# Side chains at an antibody interface with UPF0235 protein EUA63_04490

The target was UPF0235 protein EUA63_04490 from Candidatus Saccharibacteria: MKISVHLKPNSRHREEVVVGDDGVLTVYIKAPAIEGRANAAAVKLLAKHFGVAPSKVKLVRGTSSKYKLFDIDRSD

The starting antibody Fv: VH: QVQLVQSGAEVKKPGASVKVSCKASGYTEDSYIFHWVRQAPGQGLEWMGRIDEYSGDTKYAPRLQDRVTMTRDTSTSTVYMELSSLRSEDTAVYYCARNEFIMNLYWGQGTTVTVSS VL: DVVMTQSPLSLPVTLGQPASISCKSSQSVVDYDGDNKLNWFQQRPGQSPRRLIYEASTRASGVPDRFSGSGSGTDFTLKISRVEAEDVGVYYCMQTLQSPFTFGQGTRLEIK

The two are predicted to dock like this:
């Protein structure tokens, strides 16, 4: 399952995954958007949200932008 | 390259139902959300609701929620909107729209539904 | 429901001149992190709508740079720096902060 997320790094919001009424998945990260730290934190939060191991969550596109595409392997 | 192709125009009588289809093509990555928006003749746009193609979860505009049903067939990348208890004020062009990566929004060509006695 | 109010509703513009469209919301359309959930759409005669601007000021892919969006909170503006013949159509703002999503009434842009 490939999903698009709005990644919000450096957030003062609690870290969580929120599905908006428009269906946009917003991922709030306290970590800064440097050296892949925000991406790594997003992987952990998405894994928790979808109930999968972090190794099942892979960044596909957008390594340097706030809009990311992730692949969630839910085939367990 | 992503294309949304909707079913053809329909003429209905008051009290009937209509079911409009919207098929995505061009081998996009897994779709997340399809929206339905309608436009009465000479009028503005009205959001009707949305469906998550993967899960089937829906959210409907409150003033339509008793009459609208959205469904999907993930094997064909097709979503459906059914509106029941049709009235003359439901005469409109019905659009599907689908989000893609980088917040791009693609629209179908529209489906004209005419409700007349 | 969040009411979106556009002005003007009719906008005759001389070709090559700037155009400006206002959109006001009945309540803030800004999320917790300061992102404006405000979109602008263009609908050319006989065509489906297309998104021009999202998050108040970010141009969608393929949209010419003569289109710009500004504003925050409840007051938003779409500007066209130099109107071209292909810009004829109806322009809508839409909020996506909360359900139901709501559009402005539309602004009909015409070449005079």
């Amino acid at each position: 399952m490939k999903i698009s997320v709005h990644l919000k790094p450096n957030s003062r919001h609690r870290e969580e995954v929120v599905v908006g009424d428009d269906g946009v998945l917003t991922v709030y990260i306290k970590a800064p958007a440097i050296e892949g730290r925000a991406n790594a934190a997003a992987v952990k939060l998405l894994a928790k949200h979808f109930g999968v191991a972090p190794s099942k969550v892979k960044l596909v596109r957008g390594t340097s932008s706030k809009y990311k595409l992730f692949d969630i392997d839910r085939s367990d | 390259q992503v294309q949304l192709v909707q079913s053809g125009a329909e003429v209905k009588k008051p009290g009937a139902s209509v079911k409009v289809s919207c098929k995505a093509s061009g081998y996009t990555e897994d779709s997340y959300i399809f929206h339905w928006v309608r436009q009465a003749p000479g009028q503005g746009l009205e959001w009707m609701g949305r469906i998550d193609e993967y899960s089937g979860d829906t959210k409907y505009a409150p003033r339509l929620q008793d009459r609208v049903t959205m469904t999907r067939d993930t094997s064909t990348s097709t979503v459906y909107m059914e509106l029941s208890s049709l009235r003359s004020e439901d005469t409109a062009v019905y659009y599907c729209a689908r989000n893609e990566f980088i917040m791009n929004l693609y629209w179908g060509q529209g489906t004209t539904v005419t409700v007349s006695s | 429901d969040v009411v979106m109010t556009q002005s003007p509703l009719s906008l005759p513009v001389t070709l090559g001149q700037p155009a400006s469209i206002s959109c006001k919301s009945s309540q803030s359309v800004v999320d917790y992190d300061g992102d404006n959930k405000l979109n602008w759409f263009q609908q050319r005669p006989g065509q489906s709508p297309r998104r021009l601007i999202y998050e108040a000021s970010t141009r969608a892919s393929g949209v010419p740079d003569r289109f710009s969006g500004s504003g925050s909170g409840t007051d938003f503006t779409l500007k066209i720096s130099r109107v071209e013949a292909e810009d004829v159509g109806v322009y809508y703002c839409m909020q996506t902060l909360q359900s139901p999503f709501t559009f402005g009434q539309g602004t009909r842009l015409e070449i005079k």

All structures and binding effects described here were predicted by computation, and none was measured in an experiment.

## The heavy-chain loops and the target's strands

The first mutant, H:S31Y in CDR-H1, left computed binding about the same. (H: and L: mark the antibody's heavy and light chains, each numbered sequentially; target residues have no prefix.) The serine had made no lasting contact, whereas the tyrosine lay against M1, I3 and L25 and formed a backbone-to-backbone hydrogen bond with K2. A broader footprint was not enough, and the starting design remained the incumbent, the best design so far.

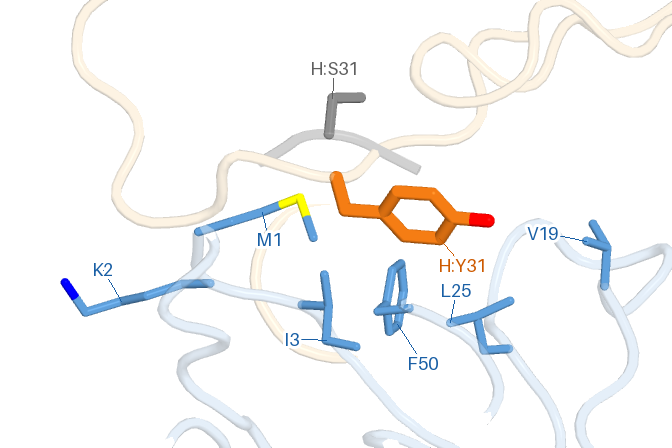
H:S31Y near M1, K2, I3 and L25, with the old binder overlaid on the new pose, the old side chain in gray, the new in orange and target residues in blue. Here and below, any dashes link polar atoms that lie close in one sampled model; some don't hold up in repeat predictions, and the text doesn't count them.

H:M103P, in CDR-H3, also made little difference to predicted binding. Proline gave up the methionine's contact with Y67, and H:D30 lost its hold on K2. The neighboring H:I102 now rested against Y67, which may have compensated.

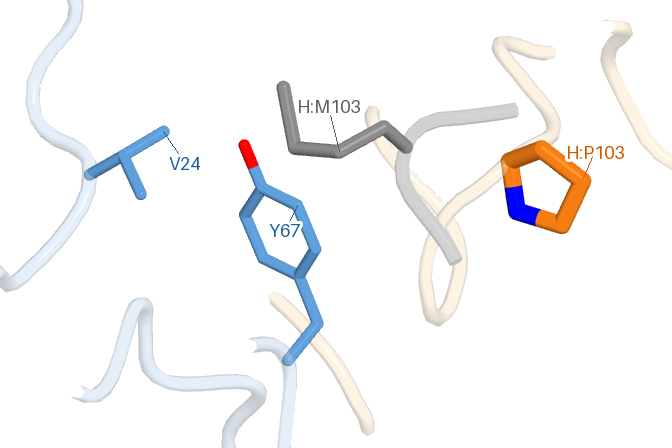
H:M103P with the target's V24 and Y67.

## The surface around K8, K66 and Y67

Computed binding went down with L:E55S in CDR-L2. The glutamate had formed a salt bridge with K66 and a hydrogen bond to Y67. Serine is short and uncharged, so it probably could not replace these interactions, although the mutant could not be placed reliably on the target.

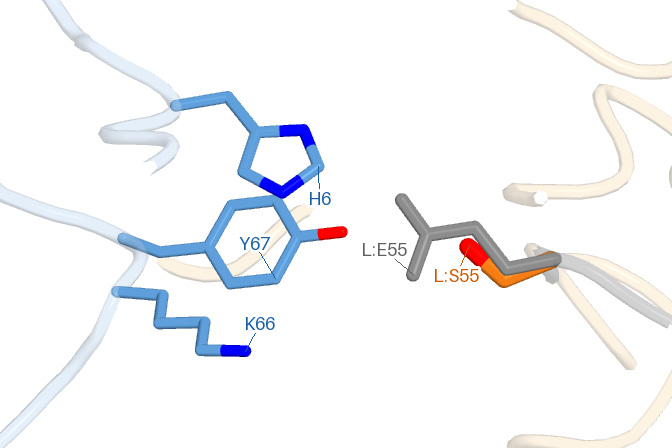
L:E55S with the target's H6, K66 and Y67.

The CDR-L1 mutant L:D33Y was predicted to bind about as well as the incumbent. The aspartate's salt bridge with K8 gave way to tyrosine contacts with H13 and V18 and a hydrogen bond to E16, while contact with Y28 persisted. Nearby, L:D31 lost its bridge to K8, and L:E55 switched from K66 to K8. The gains and losses apparently balanced.

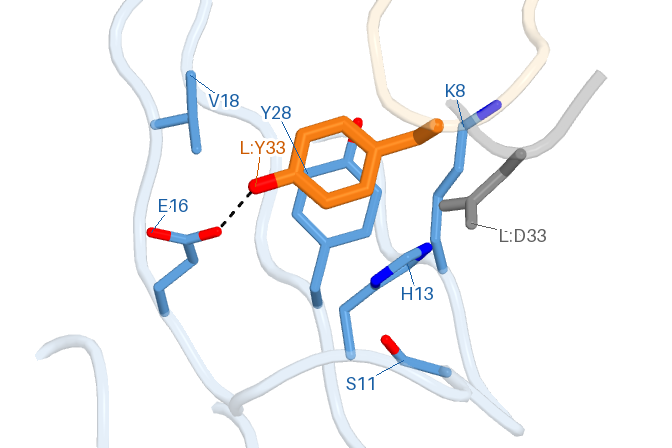
L:D33Y among the target's K8, H13, E16, V18 and Y28.

In the same loop, L:D35Q lowered computed binding. The aspartate had paired with the positive charge of K8. Glutamine can form hydrogen bonds but not salt bridges, which suggests that the charge mattered here. The mutant's structure was too uncertain to confirm this.

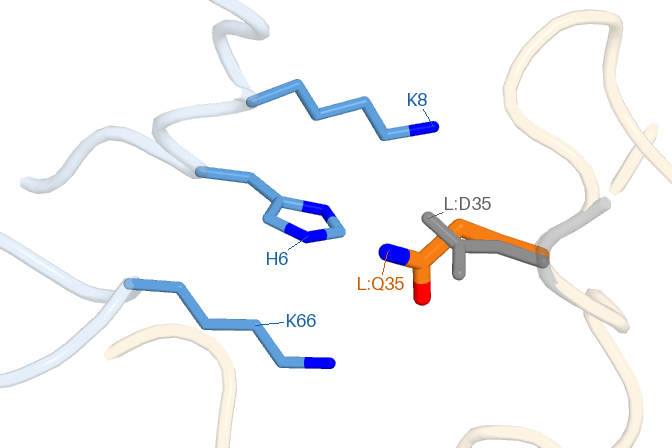
L:D35Q overlaid on the earlier design's pose, beside the target's H6, K8 and K66.

Back in CDR-H3, H:M103Y was predicted to bind worse. Methionine had lain against Y67, and no dependable arrangement emerged for the tyrosine mutant. Since proline had given up that contact without penalty, the likelier problem was fitting a large, rigid ring into the space.

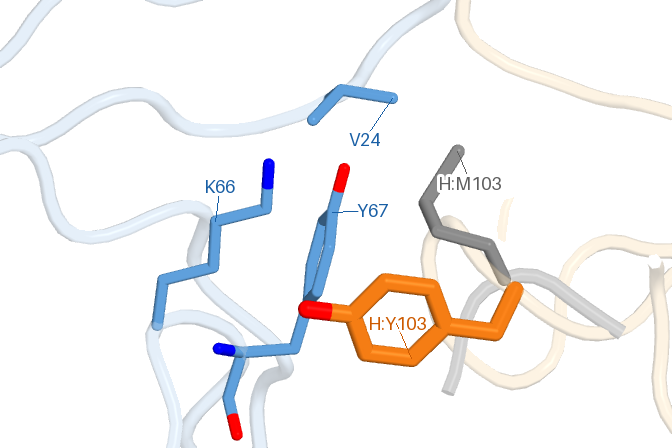
H:M103Y overlaid on the earlier design's pose, near the target's V24, K66 and Y67.

Computed binding held steady with H:F101E, also in CDR-H3. The phenylalanine had nestled against R61, Y67, K68 and L69 on the target's strands, while the glutamate formed only a salt bridge with R61. Contacts of other heavy-chain residues with M1 and K2 lapsed as well. A well-placed charge may have made up for the lost packing.

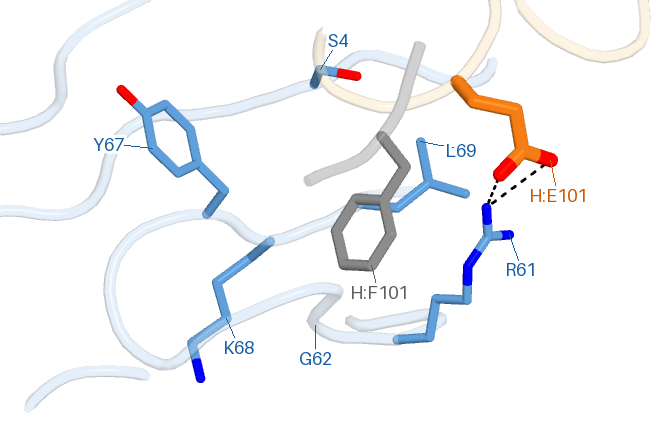
H:F101E facing the target's R61, Y67, K68 and L69.

With the framework mutation L:Y54F, computed binding went down. The tyrosine had leaned on Y67, and the mutant complex could not be modelled with confidence. Phenylalanine lacks only the hydroxyl, which had shown no hydrogen bond to the target, so the contacts did not explain the loss. The starting design was still the incumbent.

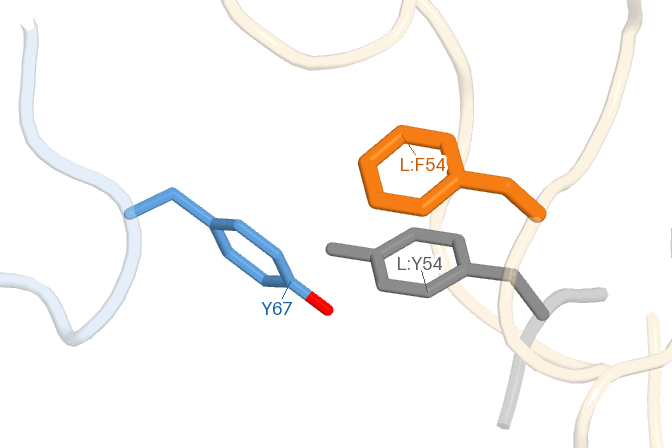
L:Y54F beside the target's Y67.

## The CDR3 loops, CDR-H2 and the turn at D21 and D22

L:F101L, in CDR-L3, was predicted to bind far better and became the incumbent. Phenylalanine had touched both D21 and D22, whereas leucine touched only D22. Elsewhere, H:R50 gained a hydrogen bond to the G20 backbone, H:E29 formed a salt bridge with K2 as H:D30 let go of it, and L:K37 no longer sat near the like charge of K8. The smaller side chain may have let the antibody settle more favorably against the turn, with effects across the interface.

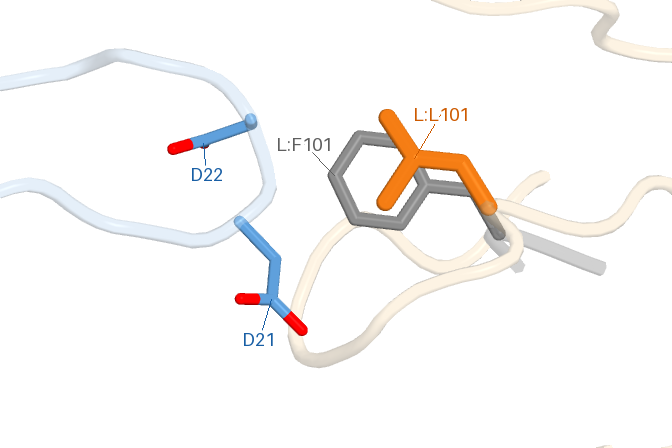
L:F101L next to the target's D21 and D22.

Adding L:L97E to this new incumbent sent computed binding down. Both leucine and glutamate merely grazed D21 from CDR-L3, and the only gain was contact between L:Y54 and Y67. The contacts gave no clear cause, though a carboxylate near the acidic turn could have been repelled.

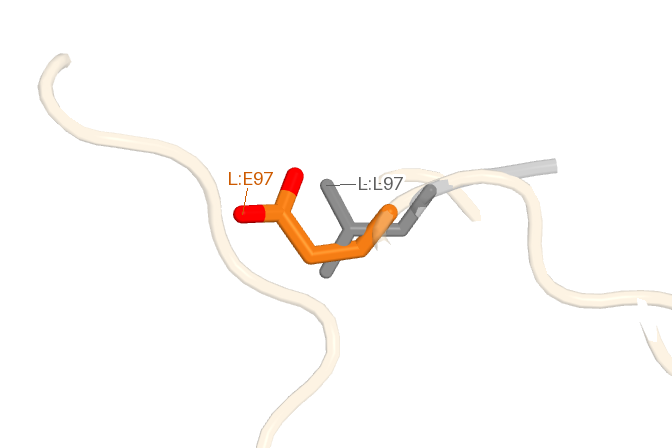
L:L97E, with no target residue near enough to be drawn.

Computed binding went up with H:I102P in CDR-H3, and the mutation was kept alongside L:F101L. Isoleucine had made no stable contact, and proline only brushed S4 and Y67, so direct packing explained little. Proline restricts the backbone and may have steadied the loop in a shape that suited the target.

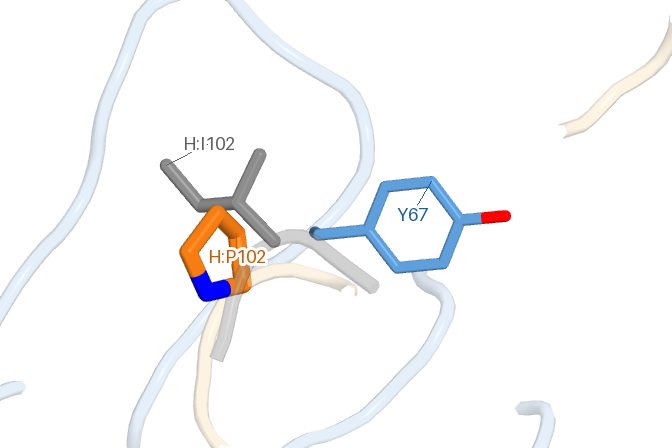
H:I102P near the target's Y67.

The CDR-H2 mutation H:D52I raised computed binding further and was carried into the incumbent. The aspartate had no consistent partner on the target. Isoleucine settled against G23, and the nearby H:Y54 gained contacts with I3 and F50. Glycine leaves its backbone open to close approach, and a nonpolar side chain probably covered it more easily than a charged one, which is costly to shield from water.

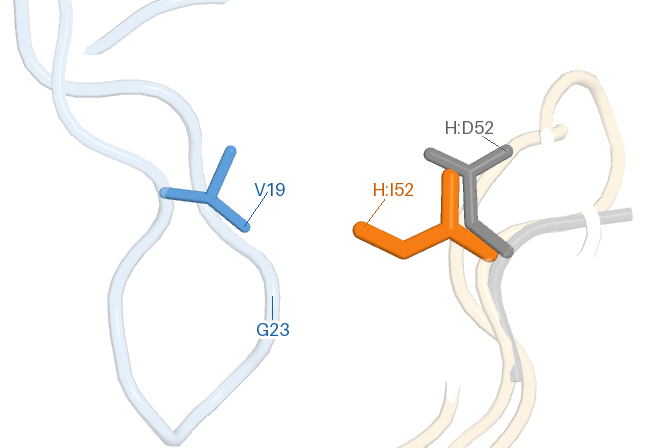
H:D52I with the target's V19 and G23.

L:Q98K, in CDR-L3, left predicted binding essentially unchanged and was not kept. Like the glutamine before it, the lysine only skimmed D21. An opposite charge in the neighborhood had not been enough to produce a salt bridge.

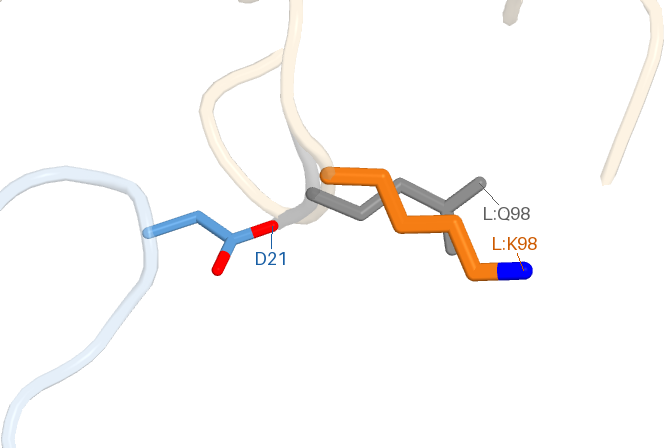
L:Q98K near the target's D21.

## The CDR1 loops at R61 and K8

Shortening an acidic side chain in CDR-H1, through H:E29D, had no appreciable effect on computed binding. Aspartate preserved the salt bridge with R61 and added contact with L69. The pairing seemed to tolerate either length, and the incumbent kept its glutamate.

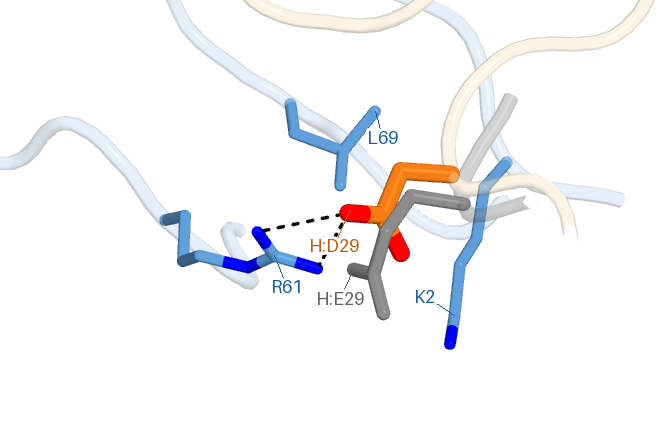
H:E29D with the target's K2, R61 and L69.

In CDR-L1, L:D33Q was predicted to bind much like the incumbent and did not replace it. By this stage the aspartate lay against K8 and formed a hydrogen bond to S11. Glutamine retained both interactions and added a hydrogen bond to the P9 backbone. Together with the earlier tyrosine mutant, this suggested that the position did not need a negative charge.

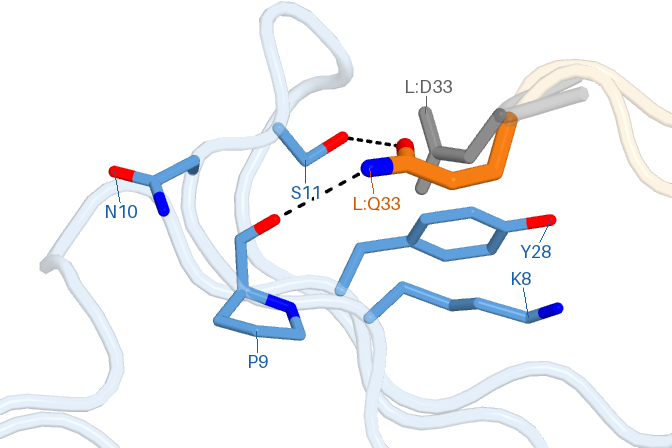
L:D33Q beside the target's K8, P9 and S11.

## The interface as a whole

The best design combined L:F101L, H:I102P and H:D52I, and was predicted to bind far better than the start: VH: QVQLVQSGAEVKKPGASVKVSCKASGYTEDSYIFHWVRQAPGQGLEWMGRIIEYSGDTKYAPRLQDRVTMTRDTSTSTVYMELSSLRSEDTAVYYCARNEFPMNLYWGQGTTVTVSS VL: DVVMTQSPLSLPVTLGQPASISCKSSQSVVDYDGDNKLNWFQQRPGQSPRRLIYEASTRASGVPDRFSGSGSGTDFTLKISRVEAEDVGVYYCMQTLQSPLTFGQGTRLEIK

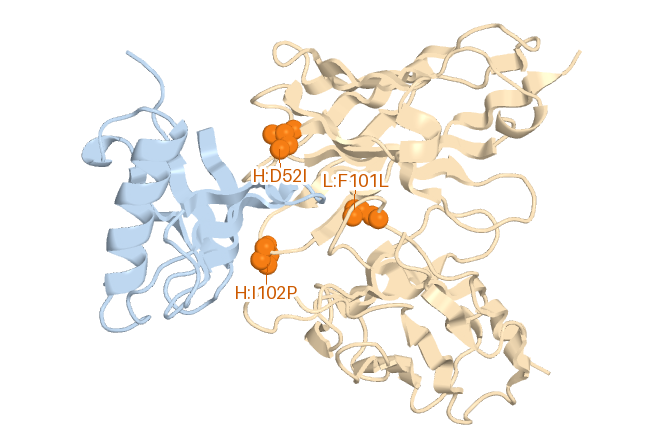
The final complex, with the target in pale blue, the antibody in pale orange and side chains that differ from the start as orange spheres.

The predictions favored aliphatic side chains around the target's turn: leucine at L:101 against D22 and isoleucine at H:52 against G23. Polar partners surrounded them, with H:R50 bonding to the G20 and D21 backbones and H:K59 pairing with D21, while H:Y54 covered M1, I3 and F50. These supporting residues were not varied. In CDR-H3, proline was favored at H:102, possibly for loop shape.

Opposite K8, K66 and Y67, the predictions favored keeping the acids L:D35 and L:E55, along with the framework residue L:Y54. There was more latitude at H:31, L:33 and L:98, and R61 accepted either acid at H:29 and either phenylalanine or glutamate at H:101.

The changes to avoid, on these predictions, were neutral replacements for the acids at L:35 and L:55, loss of the hydroxyl at L:54, a bulky ring at H:103 or L:101, and an acid at L:97 beside D21.